# A nanobody on the surface of a VOC domain protein

The surface covered by this nanobody was a patch of strands and loops on a VOC domain-containing protein from Gammaproteobacteria. It offered aromatic and aliphatic side chains, exposed backbone and several acidic groups. All structures and binding effects described here came from computational prediction, not from laboratory measurement.

Target sequence: MHLDHTVVPSHDSQHAAAFYEDILGLENLGYYSPFYAVAVDDYLKLLFINKDQVDSRHYAFIVSEQEYERIFNRIKSNPTIDFGDSPSDRHNKQIYHSDKRTGFYFDDDDGHILEVIKIEH

Starting nanobody: QVQLQESGGGLVQAGGSLRLSCTASGRTFLLPTMGWFRQAPGKDREFVAAIRVGNGKTDNAGSVKGRFTISRDNAKNTVYLQMNSLKPEDTAVYYCAATNRVKGLRPEDFDYWGQGTQVTVSS

Co-folded model of the target and the binder:
Amino acid sequence: MHLDHTVVPSHDSQHAAAFYEDILGLENLGYYSPFYAVAVDDYLKLLFINKDQVDSRHYAFIVSEQEYERIFNRIKSNPTIDFGDSPSDRHNKQIYHSDKRTGFYFDDDDGHILEVIKIEH
Amino acid sequence: QVQLQESGGGLVQAGGSLRLSCTASGRTFLLPTMGWFRQAPGKDREFVAAIRVGNGKTDNAGSVKGRFTISRDNAKNTVYLQMNSLKPEDTAVYYCAATNRVKGLRPEDFDYWGQGTQVTVSS
Repeated sequence: MHLDHTVVPSHDSQHAAAFYEDILGLENLGYYSPFYAVAVDDYLKLLFINKDQVDSRHYAFIVSEQEYERIFNRIKSNPTIDFGDSPSDRHNKQIYHSDKRTGFYFDDDDGHILEVIKIEH
Repeated sequence: QVQLQESGGGLVQAGGSLRLSCTASGRTFLLPTMGWFRQAPGKDREFVAAIRVGNGKTDNAGSVKGRFTISRDNAKNTVYLQMNSLKPEDTAVYYCAATNRVKGLRPEDFDYWGQGTQVTVSS
């Protein structure tokens, strides 16, 4: 079973697709009315749609060591993006280490909580 | 639930040109990739060209790069393959294909197929 797509509410769907491309390195697939889409993997697409009200959601990504370093470097070099070690504190500039996982949390421009995870060993 | 209809095949002299069309109908929501494959007699089906429908980015097989151009008309749910400088080795049945998958350009990565259109290039 593969999840083919999920809808992500956004205040600006085109900008959201660009943010996920620029920060997470996801492929921007362009416009598929009424959505702007990015690819997470071979099957899963995020479909951004414009909404007036956007409730915060949580998305977690398991990434390679190389992807982790690239994403973390982009976040550290961007003064408009903060990060933290828990879903309730995304601003303390800490990363977490828990057994086989290292990761951190940050916000997108719609208030969605994004988590980036690398698996040790 | 997706139907693909090719047109534009035929017989052409070497050095000539043809333009293939493929129109998608049915449940065409979120088909990220459409493309063309070909199969010559006695050979496996091979990738020719693909286009990302949402942004227009293209990918071409090395053997046709510079000679073939894939393009789209999203209002008509149609993709085109412009084939220039045709050679006898381009002779094949050309298949339109489409997929919901993001990666991969192998025949097994494509979910939907047309019935094919014959292209014959005489020397």

Residues are numbered sequentially along each chain, without an antibody numbering scheme. The nanobody's CDR1 lay against target H5, Y32, F35, K45 and L47, its CDR2 along target E27 to Y32, and its CDR3 around target D42. Each round modified the parent sequence, meaning the best design up to that point.

## Round 1: G54L + R101L

G54 in CDR2 formed backbone hydrogen bonds with target Y31 and Y32. R101 in CDR3 made a salt bridge to target D42 and a hydrogen bond to Y43, packing against both. With G54L + R101L introduced, the predicted verdict was severe impairment. No reliable complex emerged, and the parent was kept. Crowding by leucine or loss of the charge pair could have been responsible.

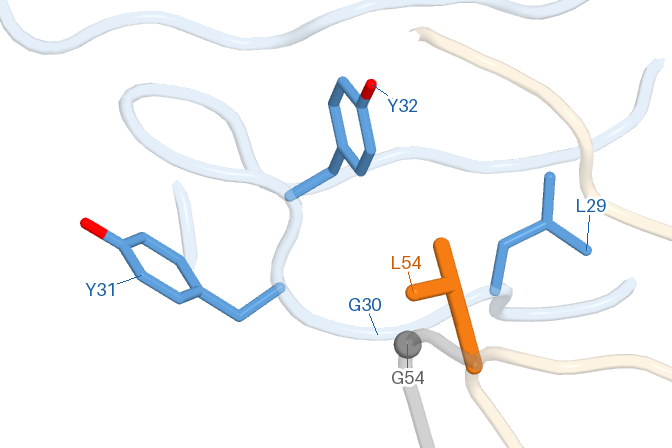
G54L is shown with target L29, G30, Y31 and Y32, with the old residue gray, the new orange and the target blue. The close-ups each come from a single predicted structure, whose polar contacts are dashed; the text goes by what most predictions agree on, which may be fewer bonds.

## Round 2: N100Q

N100 in CDR3 made a backbone hydrogen bond to target K45. N100Q made predicted binding essentially no different, so the parent stayed. The bond persisted, as might be expected for a contact that did not use the binder's side chain.

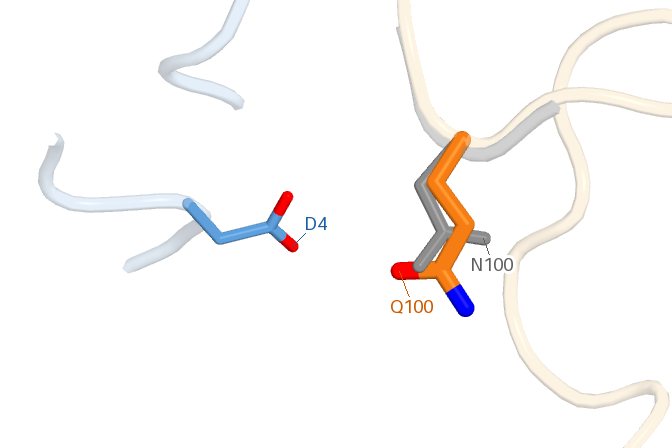
N100Q is shown near target D4.

## Round 3: G54A + N100F

The G54A + N100F variant altered the glycine bonded to target Y31 and Y32 and the asparagine bonded to target K45. It was predicted to be the stronger binder and became the parent.

A54 packed against target G30 and Y32 in place of the glycine's hydrogen bonds, while F100 only grazed target D42 and K45. Binder F29 and L31 gained contacts with target Y32 as binder P32 lost its bond there, and binder K57 paired with target E21. A methyl group may have fitted snugly against the strand, but neither substitution could be credited alone.

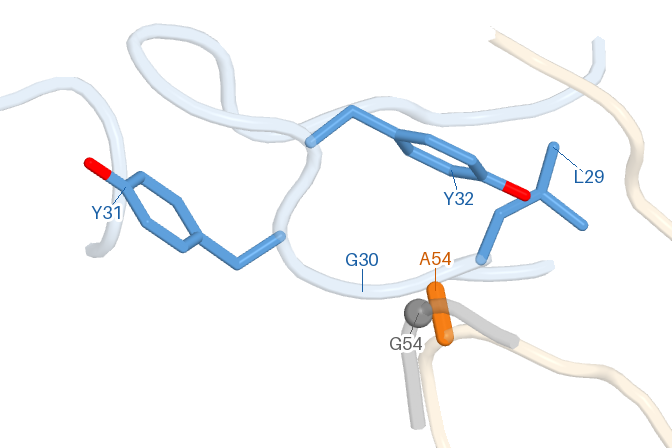
G54A is shown with target L29, G30, Y31 and Y32.

## Round 4: N55K

N55 in CDR2 hydrogen-bonded to the backbone of target N28 and L29 and packed on L29. With N55K introduced, the computed verdict was impairment, and the parent was retained.

Lysine lay along target N28, L29 and G30 without those hydrogen bonds. It formed a salt bridge to target E21, but binder K57 lost its own. A short amide probably suited this exposed backbone better than a long, flexible cation.

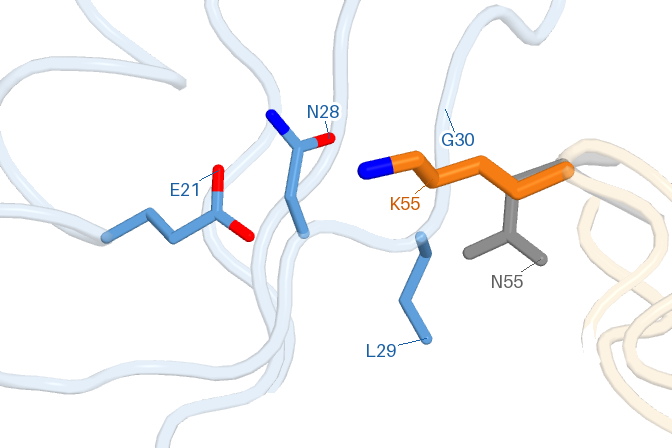
N55K is shown with target E21, N28, L29 and G30.

## Round 5: L30M

L30 in CDR1 nestled among target H5, Y32, K45 and L47. L30M made predicted binding far weaker and was discarded. No dependable pose remained to inspect. Methionine is also hydrophobic, so the site seemed to require leucine's particular shape.

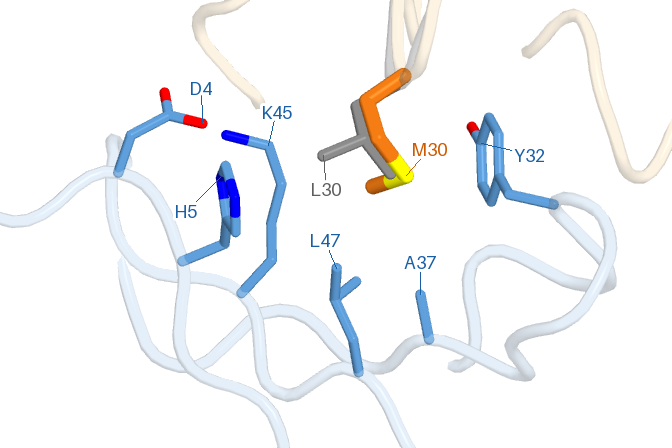
L30M is shown with target D4, H5, Y32, A37, K45 and L47.

## Round 6: L30F + K103R

The L30F + K103R variant changed the same leucine along with K103 in CDR3, which touched target D42 and bonded to it through the backbone. It was predicted to be much the weaker binder and was dropped. The model could not place it convincingly. Arginine preserved the charge, making the bulky ring the likelier cause, though this round could not separate them.

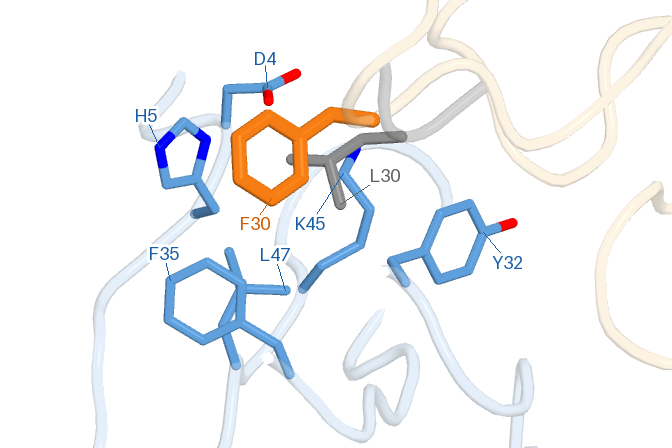
L30F is shown with target D4, H5, Y32, F35, K45 and L47.

## Round 7: L31I

L31 in CDR1 contacted target Y32 through a backbone hydrogen bond. With L31I introduced, the predicted verdict was improvement, and the substitution was carried forward.

Isoleucine kept that bond. Binder F100 gained a backbone bond to target K45, and binder K57 lost its salt bridge to target E21. The contacts did not clearly explain the gain, although branching near the backbone may have steadied the loop.

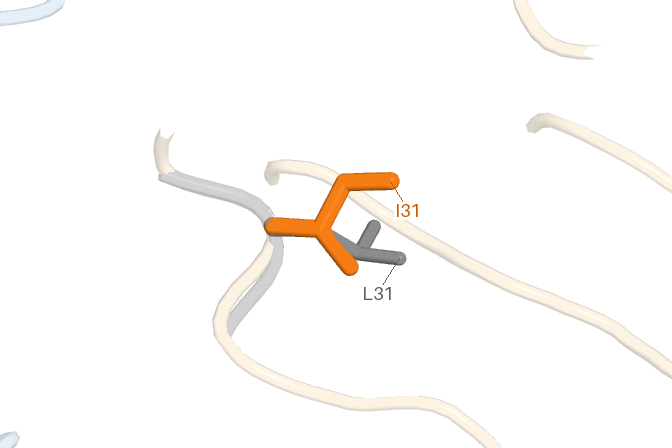
L31I is shown with no target residue close enough to be drawn.

## Round 8: F29V + R52N

F29 in CDR1 rested against target Y32 and F35, while R52 in CDR2 paired with target E27 and packed on target L29. F29V + R52N made modelled binding far weaker, leaving the parent unchanged. No credible pose was found. An aromatic ring and a positive charge had been removed together, and either loss might have sufficed.

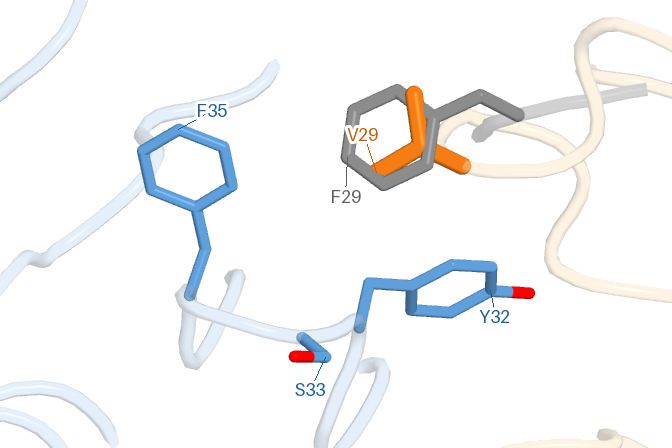
F29V is shown with target Y32, S33 and F35.

## Round 9: N55K

The N55K variant was rebuilt from the current parent, in which N55 bonded to the backbone of target N28 and packed on target L29. It was predicted to be the weaker binder and was set aside.

This time lysine kept the bond to N28 and touched target L29 and G30, while binder A54 lost contact with G30. Lost hydrogen bonds therefore could not explain both lysine results, and a poorer fit of the longer chain seemed more plausible.

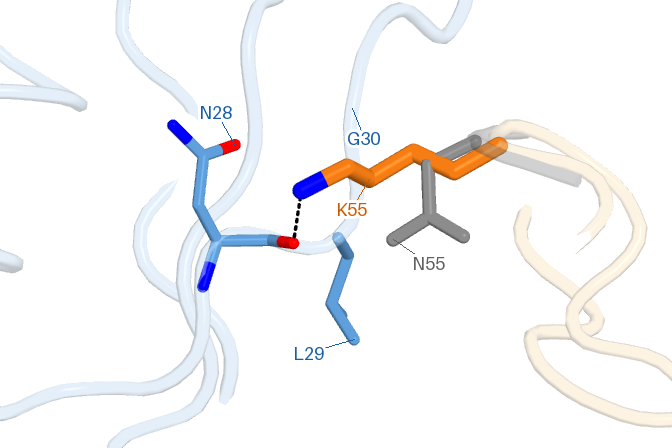
N55K is shown with target N28, L29 and G30.

## Round 10: L30I

Binder L30 now packed against target H5, Y32 and L47. With L30I introduced, the computed verdict was severe impairment, so leucine stayed.

Isoleucine still touched Y32 and L47 but no longer reached H5, and binder F29 lost its contact with target Y32. Since the two residues are isomers, the position of the branch apparently mattered.

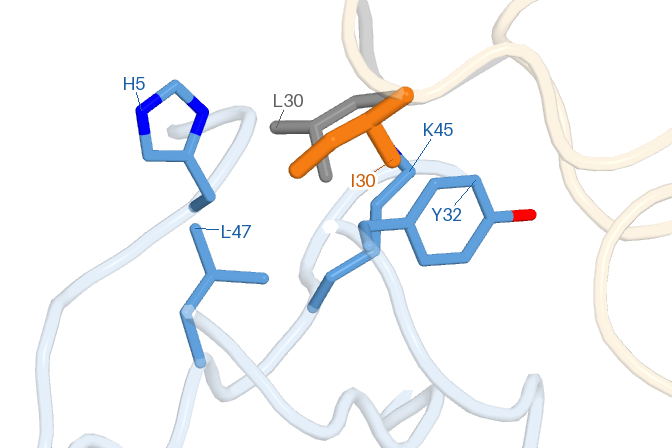
L30I is shown with target H5, Y32, K45 and L47.

## Round 11: V102Y

V102 in CDR3 packed on target A39 and D42 and made backbone hydrogen bonds with D42. V102Y made predicted binding far weaker and was not kept. The complex could not be modelled reliably. Tyrosine was probably too large for a position held so close to the target's backbone.

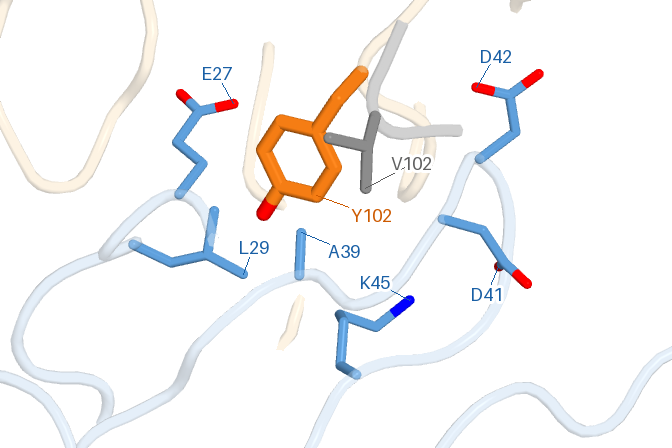
V102Y is shown with target E27, L29, A39, D41, D42 and K45.

## Round 12: I31F + F100T

The I31F + F100T variant replaced CDR1 and CDR3 residues that made backbone bonds to target Y32 and K45, respectively. It was predicted to be by far the weaker binder, and the parent stood. No trustworthy pose resulted. Either side chain might have influenced loop shape, but the earlier contacts gave no clear explanation.

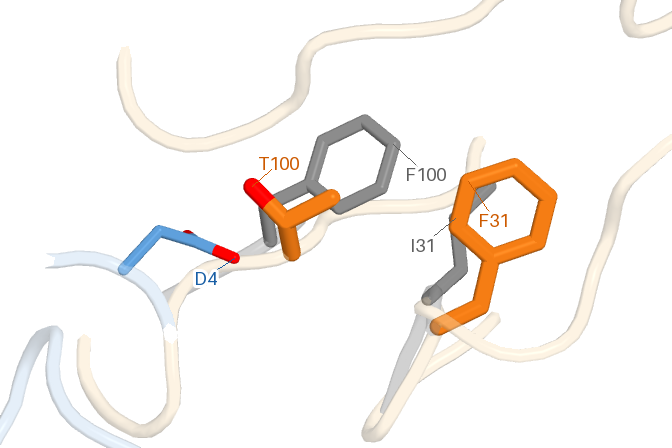
I31F + F100T is shown with target D4.

## Round 13: L30F

Binder L30, set against target H5, Y32 and L47, was here changed alone. With L30F introduced, the predicted verdict was severe impairment, and the variant was rejected. Again no reliable pose formed, so phenylalanine could plausibly account for round 6 without K103R. Together with methionine and isoleucine, it pointed to a site with strict shape requirements.

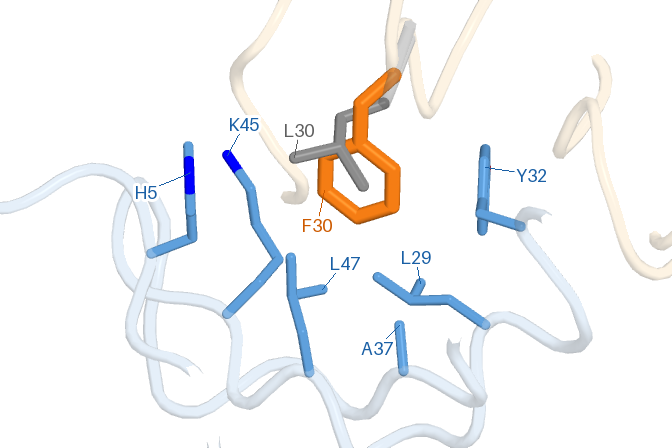
L30F is shown with target H5, L29, Y32, A37, K45 and L47.

## Round 14: P32V

P32 in CDR1 packed on target L29. P32V made predicted binding far stronger, and the variant became the parent.

Valine only brushed target L29, Y32 and K45, but binder V53 now packed against target Y32. Valine's own contacts hardly explained so large a gain. Removing proline's backbone constraint may have let CDR1 and CDR2 settle more favorably.

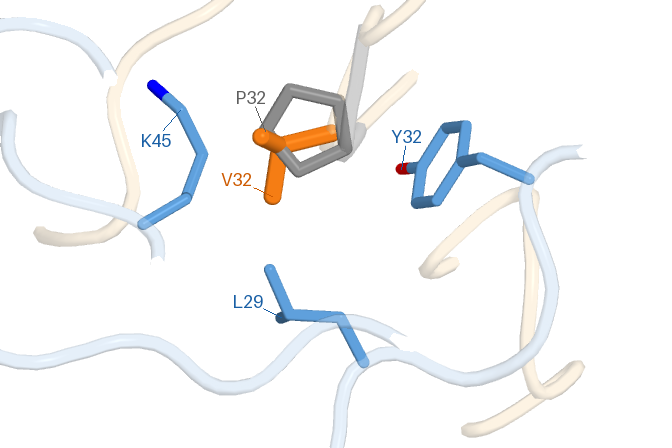
P32V is shown with target L29, Y32 and K45.

## Round 15: R101L

The R101L variant replaced the CDR3 arginine that packed on target D42 and Y43 and formed a salt bridge with D42. It was predicted to be the weaker binder and was not adopted.

Leucine retained only the Y43 contact. Binder V102 also lost a bond to target D42, binder K103 left target D41, and binder V53 left target Y32. The charge pair probably helped seat CDR3. The milder penalty than in round 1 suggested that G54L had contributed there, although the parents differed.

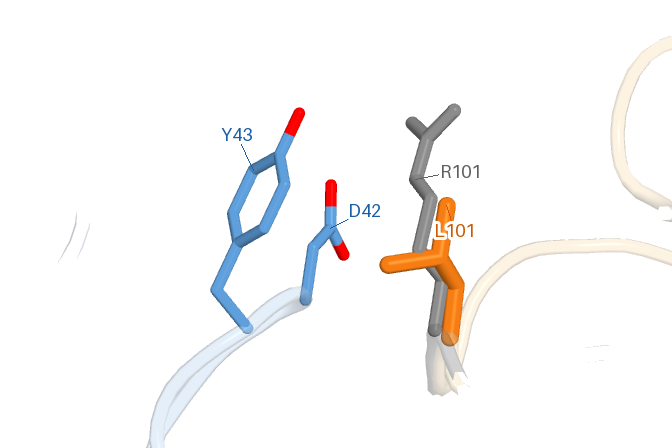
R101L is shown with target D42 and Y43.

## The resulting design

The best design came from round 14 and carried L31I + P32V + G54A + N100F. It was predicted to bind far more strongly than the starting nanobody, with a confidently modelled interface.

Final nanobody: QVQLQESGGGLVQAGGSLRLSCTASGRTFLIVTMGWFRQAPGKDREFVAAIRVANGKTDNAGSVKGRFTISRDNAKNTVYLQMNSLKPEDTAVYYCAATFRVKGLRPEDFDYWGQGTQVTVSS

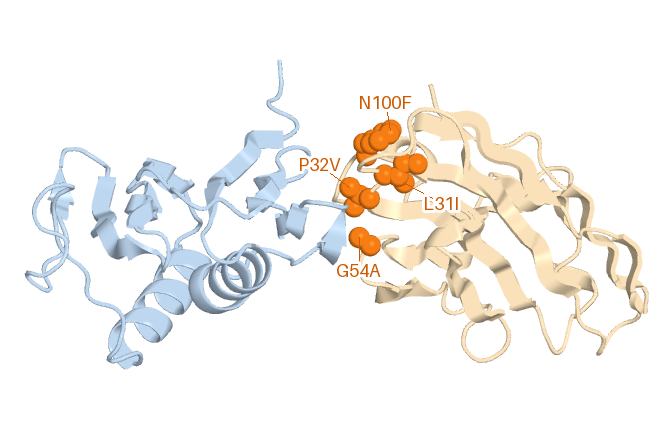
The final complex is shown with the target pale blue, the binder pale orange and the side chains that differ from the start as orange spheres.

## What this target wants from a binder

The predictions favored close hydrophobic packing around target Y32, supplied by binder F29, L30, V53 and A54. Position 30 called for leucine, with methionine, isoleucine and phenylalanine all strongly disfavored. In the same loop, isoleucine was preferred to leucine at 31, and valine to proline at 32.

At the polar margins, the models favored asparagine over lysine at binder position 55, facing the target's backbone, and arginine over leucine at 101, facing target D42. Compact V102 also held D42, and tyrosine there was best avoided. Binder F29, R52, A54, F100 and K103 belonged to the favored interface, but their individual contributions were never isolated. Overall, the predictions favored keeping the salt bridges to target E27 and D42, avoiding extra bulk at tightly packed positions, and adjusting the loop residues beside them.